Engineer: This site on an AraC family transcriptional regulator from Eubacteriales mixes acidic side chains with greasy ones. How does an 84-residue minibinder satisfy both?
Target: MGRSSMVDYKAVIKEIPTYTVYYKRYVAESIDTFLNISEEDNFLMDLSDRVLAENPQIALTEPDYNVMIYEDGIFSDHDIHYLYCDAVTAKGKDCEDYAFDVLEGCTAVTVAHKGPYCELGKAHAFARDWIAANGYEQAGPPRDSAIDGCWNQDSEENYLTEVQIPVRKR
Starting binder: MSRLEELLERLRDRGSRVSIALYFFARYAHRKGLMTEEEVEDFVEFVLENPPTNPASAFDEFNGPLSSLRKYMKRFFRFMFFIR

Modelled complex:
Amino acid sequence: MGRSSMVDYKAVIKEIPTYTVYYKRYVAESIDTFLNISEEDNFLMDLSDRVLAENPQIALTEPDYNVMIYEDGIFSDHDIHYLYCDAVTAKGKDCEDYAFDVLEGCTAVTVAHKGPYCELGKAHAFARDWIAANGYEQAGPPRDSAIDGCWNQDSEENYLTEVQIPVRKR
Amino acid sequence: MSRLEELLERLRDRGSRVSIALYFFARYAHRKGLMTEEEVEDFVEFVLENPPTNPASAFDEFNGPLSSLRKYMKRFFRFMFFIR
């Protein structure tokens, strides 16, 4: 059995840079729901296209940074309130559908999850337990950053997601 | 029906996760002007003849001016779906 549940998680402390982002709030019933294309178009790609068209002076950063932030402050695989954030070179103009903000640089506990998205809860649980056991406290909502996925991996066992939980020393 | 429509339907009808993903991406890229009709036709024909194991490998193997589209594909698929 060579699945992600067999791989030991490792917590790594990282300094995450400050990012200027556009963001939009979403609600998903389950992890499967917000991972699906509901129609012919990808709603996150349509969002980024609109943001860039309406703000032609900005661009997505290279290297990129895009994350789902669990707005409720803790991972959930159902009734998920999340912010989708994508790093841009400068703030543009807010509107009713999306807005711009700064994700301040932070110290974060990071955990690499290699495996299917439905098992992300295990990585989040490990990260929370590690934080409590090592004298840290959570300082912001958890983030999921997809590194490798269905676009470049042959099976979900090889998907790579970095869980990033902002922390501070107790 | 047009050659483009025929090729896209053949890709969708293959039914694999990768084929469905590339079907949606190709339509997106054409609609947004990132690929011309001829480019989409050539790409889809290549994919039908050379089934890739993931979307990115299709662009690695389909030589040509489409390398700049890899970042669009990565973003297009990042949180796209599990088919269940």

Analyst: It starts mainly with its second and last helices, offering basic residues to carboxylates and aromatic rings to hydrophobic surfaces. All structures and binding changes here are computed predictions, not measurements.

Engineer: What does p.Phe82Lys do to the strength of the complex?

Analyst: It is predicted to weaken it greatly. Phe82, in the binder's last helix, rests against target Leu35. The mutant cannot be placed reliably, perhaps because charge suits that greasy spot poorly.

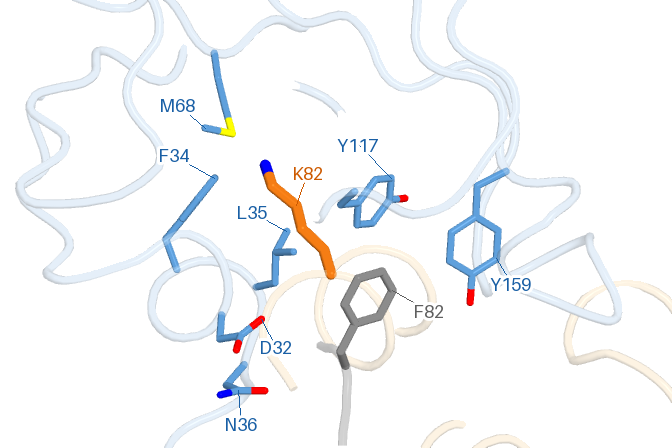
Here p.Phe82Lys is overlaid on the earlier pose, old side chain gray and new orange, with target Phe34, Leu35 and Met68 in blue. These views use one predicted model apiece and draw its polar contacts as dashes; the description keeps to bonds found in a majority of the models.

Engineer: Is p.Arg75Tyr+p.Arg78Tyr expected to bind less well than the starting design?

Analyst: Yes, far weaker binding is predicted. These last-helix arginines form salt bridges with target Asp86 and Asp64, respectively, which tyrosine cannot do. No dependable pose emerges, and neither substitution can be blamed alone.

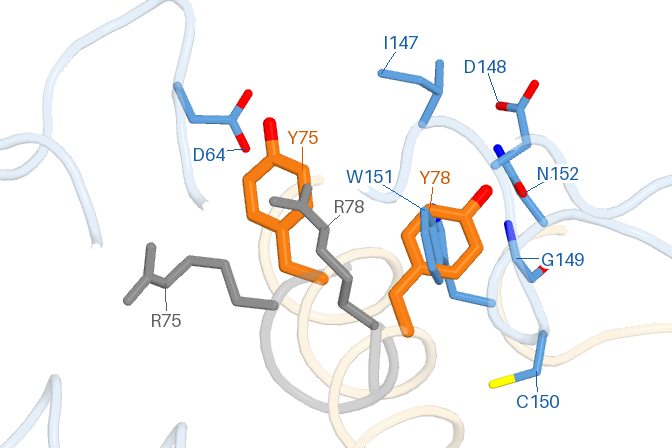
The p.Arg75Tyr+p.Arg78Tyr mutant is overlaid on the earlier pose, with target Asp64 and Trp151.

Engineer: Is binding lost with p.Tyr72Ala?

Analyst: No, it's predicted to be preserved. Tyr72, in the same helix, lies against target Met45, which alanine hardly reaches, so the ring seems to add little. The starting design remains the running best.

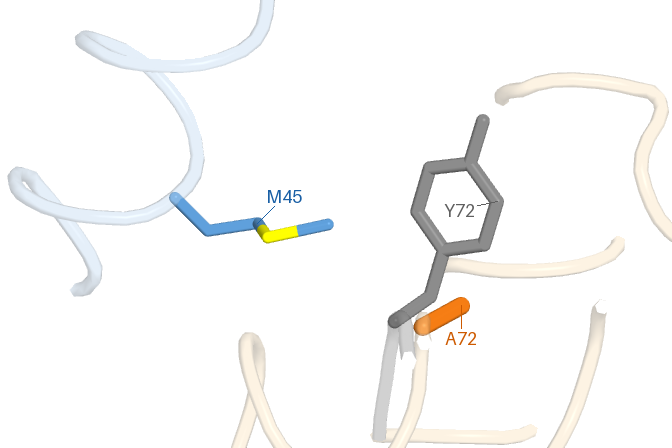
The p.Tyr72Ala substitution is shown with target Met45.

Engineer: Does p.Tyr72Arg+p.Phe79Leu improve predicted binding?

Analyst: Yes, predicted binding goes up, making this the running best. Arg72 keeps the Met45 contact and adds a salt bridge to target Asp49. Further along the helix, Leu79 retains target Leu44 and Tyr84, trading Leu35 and Met68 for Met45. The pose also shifts, so the credit cannot be divided.

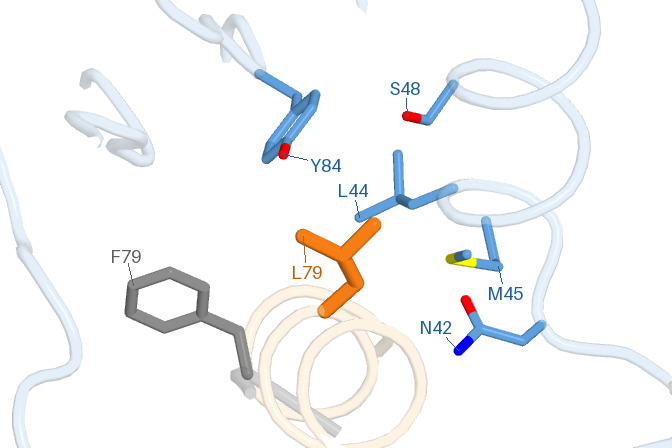
The p.Phe79Leu substitution is shown with target Leu44, Met45 and Tyr84, the old binder overlaid on the new pose.

Engineer: What does p.Asn54His do to the complex?

Analyst: Nothing notable is predicted, so Asn54 stays. This binder loop residue hydrogen-bonds to target Asp154. Histidine instead bonds to the backbone of target Trp151 and touches Asn152 and Gln153, apparently an even exchange.

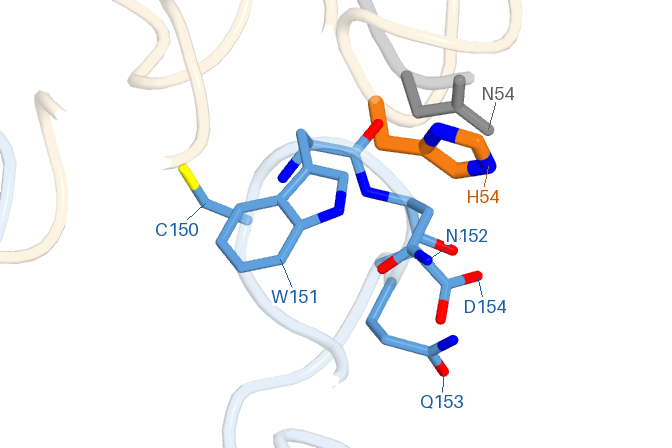
The p.Asn54His substitution is shown with target Trp151, Asn152, Gln153 and Asp154.

Engineer: Is p.Arg72Phe expected to bind less well than the running best?

Analyst: Yes, weaker binding is predicted. Phenylalanine still meets target Met45 but forfeits the Asp49 salt bridge, and salt bridges elsewhere go too. That suggests charge matters more than bulk here.

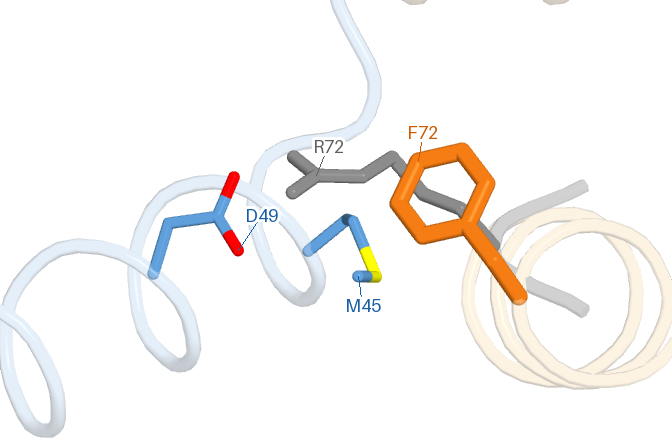
The p.Arg72Phe substitution is shown with target Met45 and Asp49.

Engineer: Is binding lost with p.Arg31Tyr?

Analyst: Yes, predicted binding declines sharply. Arg31, in the binder's second helix, pairs with target Asp41 and Asp46. Tyrosine leans on target Phe43 instead and the pose moves, so a ring seems a poor replacement for that charge pairing.

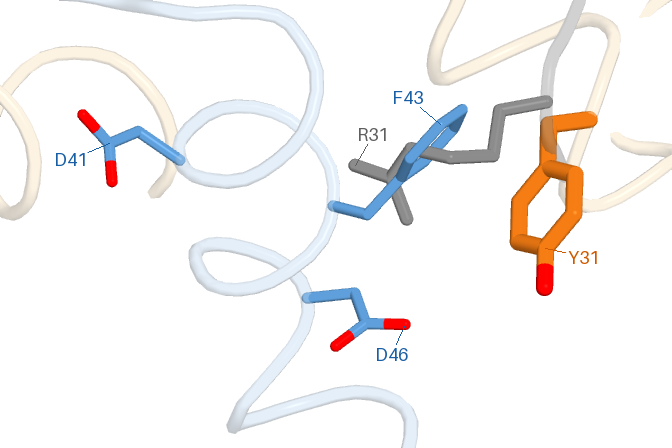
The p.Arg31Tyr substitution is shown with target Asp41, Phe43 and Asp46.

Engineer: Does p.Phe76Leu improve binding?

Analyst: No, it's predicted to bind far worse. Phe76, in the last helix, lies against target Asn42 and Met45, its backbone hydrogen-bonding to Asn42. The mutant has no trustworthy placement; perhaps leucine cannot replace the ring's broad face.

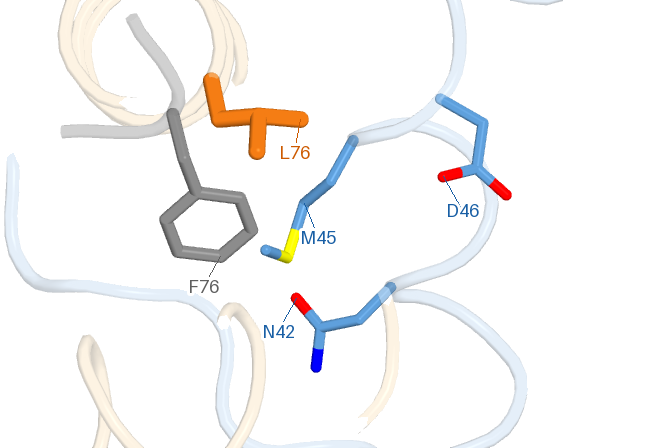
The p.Phe76Leu substitution is shown with target Asn42, Met45 and Asp46.

Engineer: What does p.Arg72Ala+p.Arg75Lys do to the complex?

Analyst: It is predicted to weaken it severely, leaving the pose uncertain. Alanine cannot reach target Asp49. Arg75 bridges to target Asp86 and hydrogen-bonds to Tyr22 and Ser48, a network lysine may not sustain. Ala72 is tolerated in the starting design, but the pose has since shifted, so either substitution could be responsible.

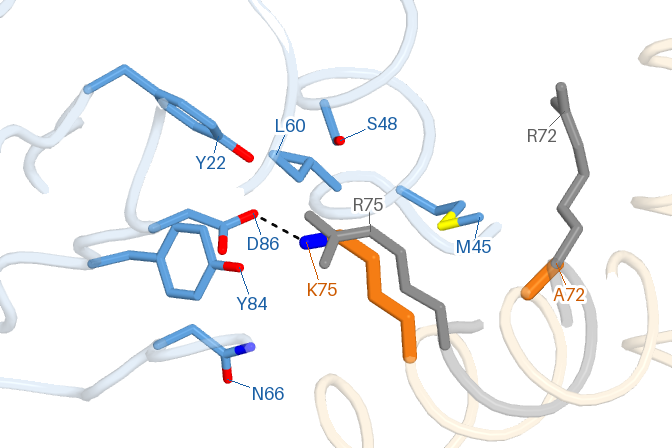
The p.Arg72Ala+p.Arg75Lys mutant is shown with target Tyr22, Met45, Ser48 and Asp86.

Engineer: Is weaker binding predicted for p.Phe81Ile?

Analyst: No, comparable binding is expected, and the running best is unchanged. Near the binder's C-terminus, isoleucine keeps phenylalanine's contact with target Tyr117 and adds Trp151. A ring appears unnecessary.

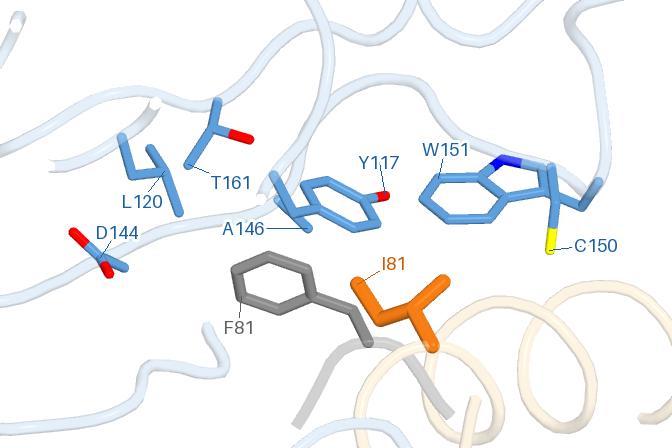
The p.Phe81Ile substitution is shown with target Tyr117 and Trp151.

Engineer: Is binding lost with p.Phe81Gln?

Analyst: No, the prediction is a gain, and this becomes the running best. Glutamine leaves target Tyr117 for Ala146 and Gly149, hydrogen-bonding to the Gly149 backbone and to Trp151. Its amide plausibly satisfies polar groups that neither hydrophobic residue can. Binder Arg84 also gains a salt bridge to target Asp144.

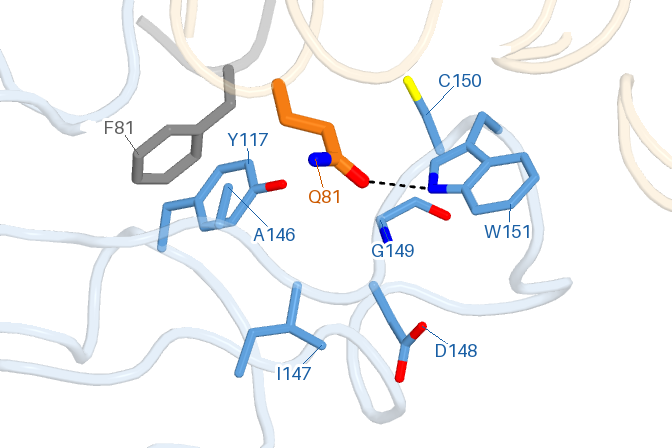
The p.Phe81Gln substitution is shown with target Tyr117, Ala146, Gly149 and Trp151.

Engineer: Is p.Ile83His predicted to make it bind better?

Analyst: No, predicted binding is worse. Ile83, ending the last helix, nestles against target Asn42, Phe43 and Leu44. The more polar histidine keeps only Phe43, and binder Gln81 loses its bond to target Gly149, suggesting a poorer local fit.

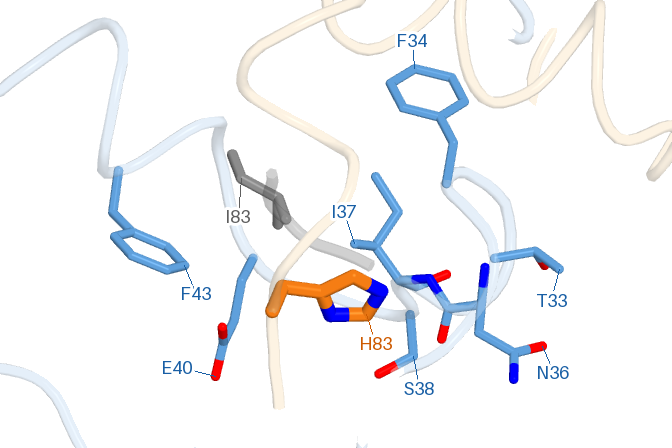
The p.Ile83His substitution is shown with target Phe34, Ile37 and Phe43.

Engineer: What does p.Arg78Lys do to the complex?

Analyst: Nothing notable is predicted, and Arg78 stays. Lysine loses the contact with target Trp151 but keeps the Asp64 salt bridge, so positive charge may be the main requirement.

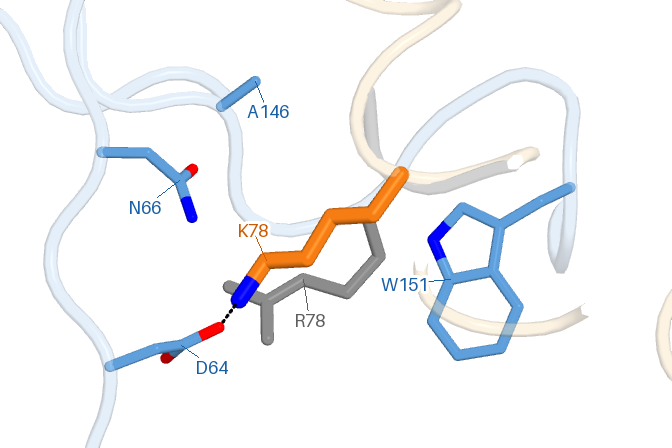
The p.Arg78Lys substitution is shown with target Asp64 and Trp151.

Engineer: Is p.Arg84Tyr expected to bind less well?

Analyst: Yes, weaker binding is predicted. The binder's terminal residue swaps its salt bridge to target Asp144 for contact with Thr33, and binder Gln81 loses its bond to target Trp151. The new contacts apparently fail to compensate.

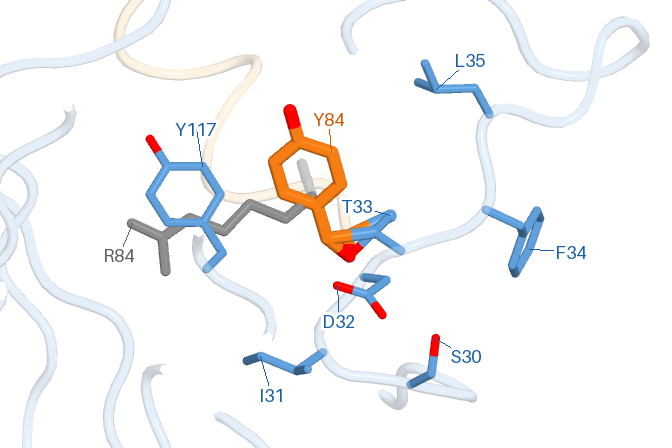
The p.Arg84Tyr substitution is shown with target Thr33, Phe34 and Tyr117.

Engineer: Is binding lost with p.Lys74Arg?

Analyst: No, it's predicted to hold, though Lys74 stays. This last-helix lysine lies along target Trp151, which arginine only grazes, so that contact seems to contribute little.

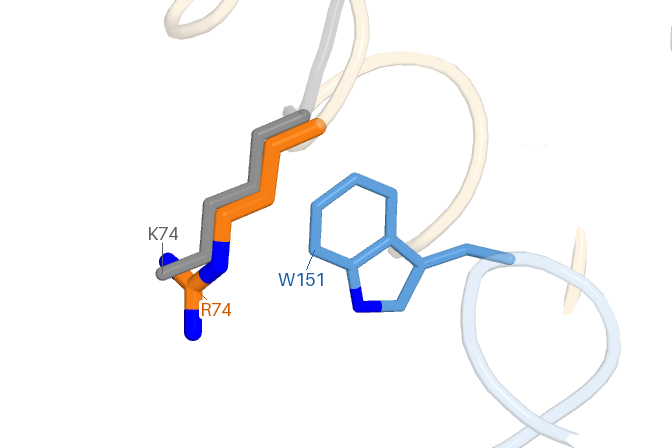
The p.Lys74Arg substitution is shown with target Trp151.

Engineer: Does p.Leu79Phe+p.Met80Tyr improve binding?

Analyst: No, it's predicted to bind far worse. Position 79 keeps target Tyr84 but trades Leu44 and Met45 for Ala146. Position 80 leaves target Asn42 and scarcely reaches Leu35. Binder Arg75 also loses its bridge to target Asp86. The added bulk may fit badly, but the substitutions cannot be separated.

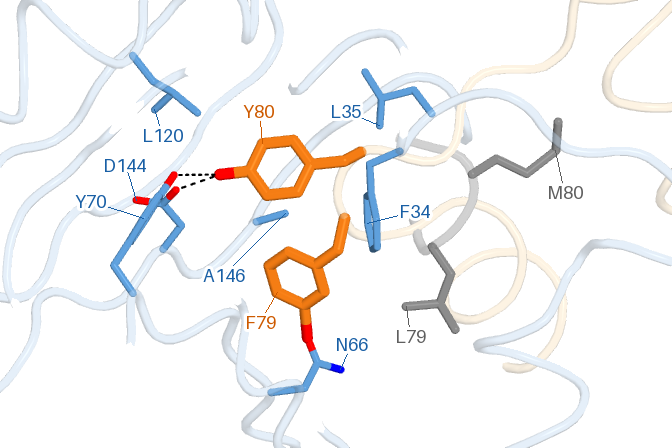
The p.Leu79Phe+p.Met80Tyr mutant is shown with target Leu35 and Ala146, the old binder overlaid on the new pose.

Engineer: What does p.Phe24Lys do to the complex?

Analyst: It is predicted to strengthen it, giving a new running best. Phe24, in the second helix, lies against target Ser38, Glu39 and Glu40. Lysine hydrogen-bonds to the backbone of target Asn36 and contacts Asp41, and probably suits this acidic loop better. Binder Arg17 gains a salt bridge to target Asp32, although binder Arg31 loses its bridge to Asp41.

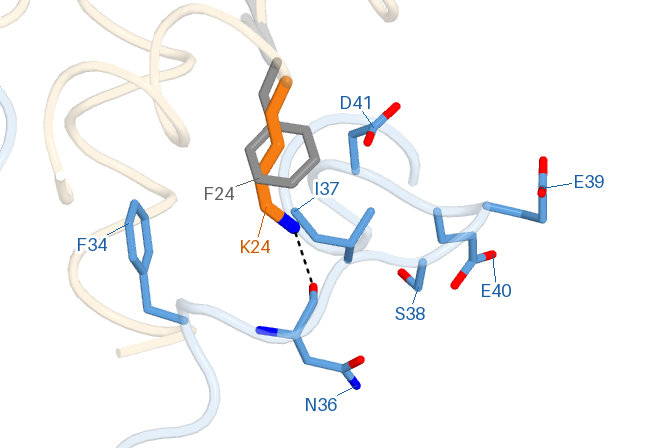
The p.Phe24Lys substitution is shown with target Asn36, Ser38, Glu39, Glu40 and Asp41.

Engineer: Which design is best overall?

Analyst: The one carrying p.Phe24Lys+p.Tyr72Arg+p.Phe79Leu+p.Phe81Gln, predicted to bind far better than the start, with a confidently modelled interface.
Final binder: MSRLEELLERLRDRGSRVSIALYKFARYAHRKGLMTEEEVEDFVEFVLENPPTNPASAFDEFNGPLSSLRKRMKRFFRLMQFIR

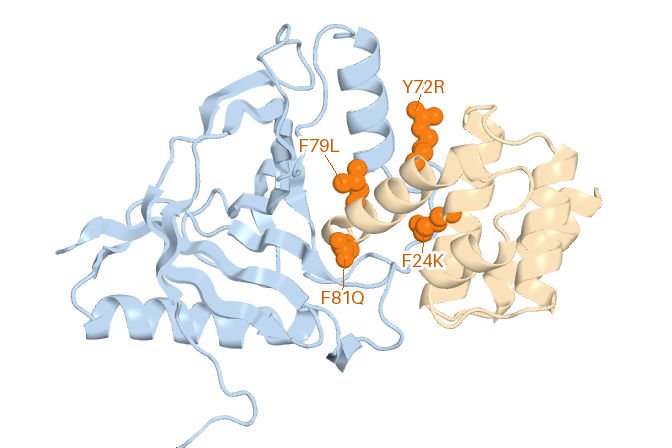
The final complex is shown with the target pale blue, the binder pale orange and the substituted side chains as orange spheres.

Engineer: So what does this target want from a binder?

Analyst: The predictions favor a hydrophobic last helix interspersed with positive charge. Binder Phe76, Leu79 and Ile83 cover the target's Asn42 to Met45 stretch, while Phe82 ends up against target Met68, Tyr84 and Ala146. Binder arginines 31, 72, 75, 78 and 84 meet target Asp46, Asp49, Asp86, Asp64 and Asp144, respectively, with lysine also serving at 78. Target loops appear to prefer polar partners, lysine at binder position 24 and glutamine at 81, while the substitutions at 54 and 74 make little difference.

The predictions argue against replacing those arginines with aromatics, putting lysine at 82 or histidine at 83, shrinking Phe76 to leucine, or enlarging 79 and 80 together.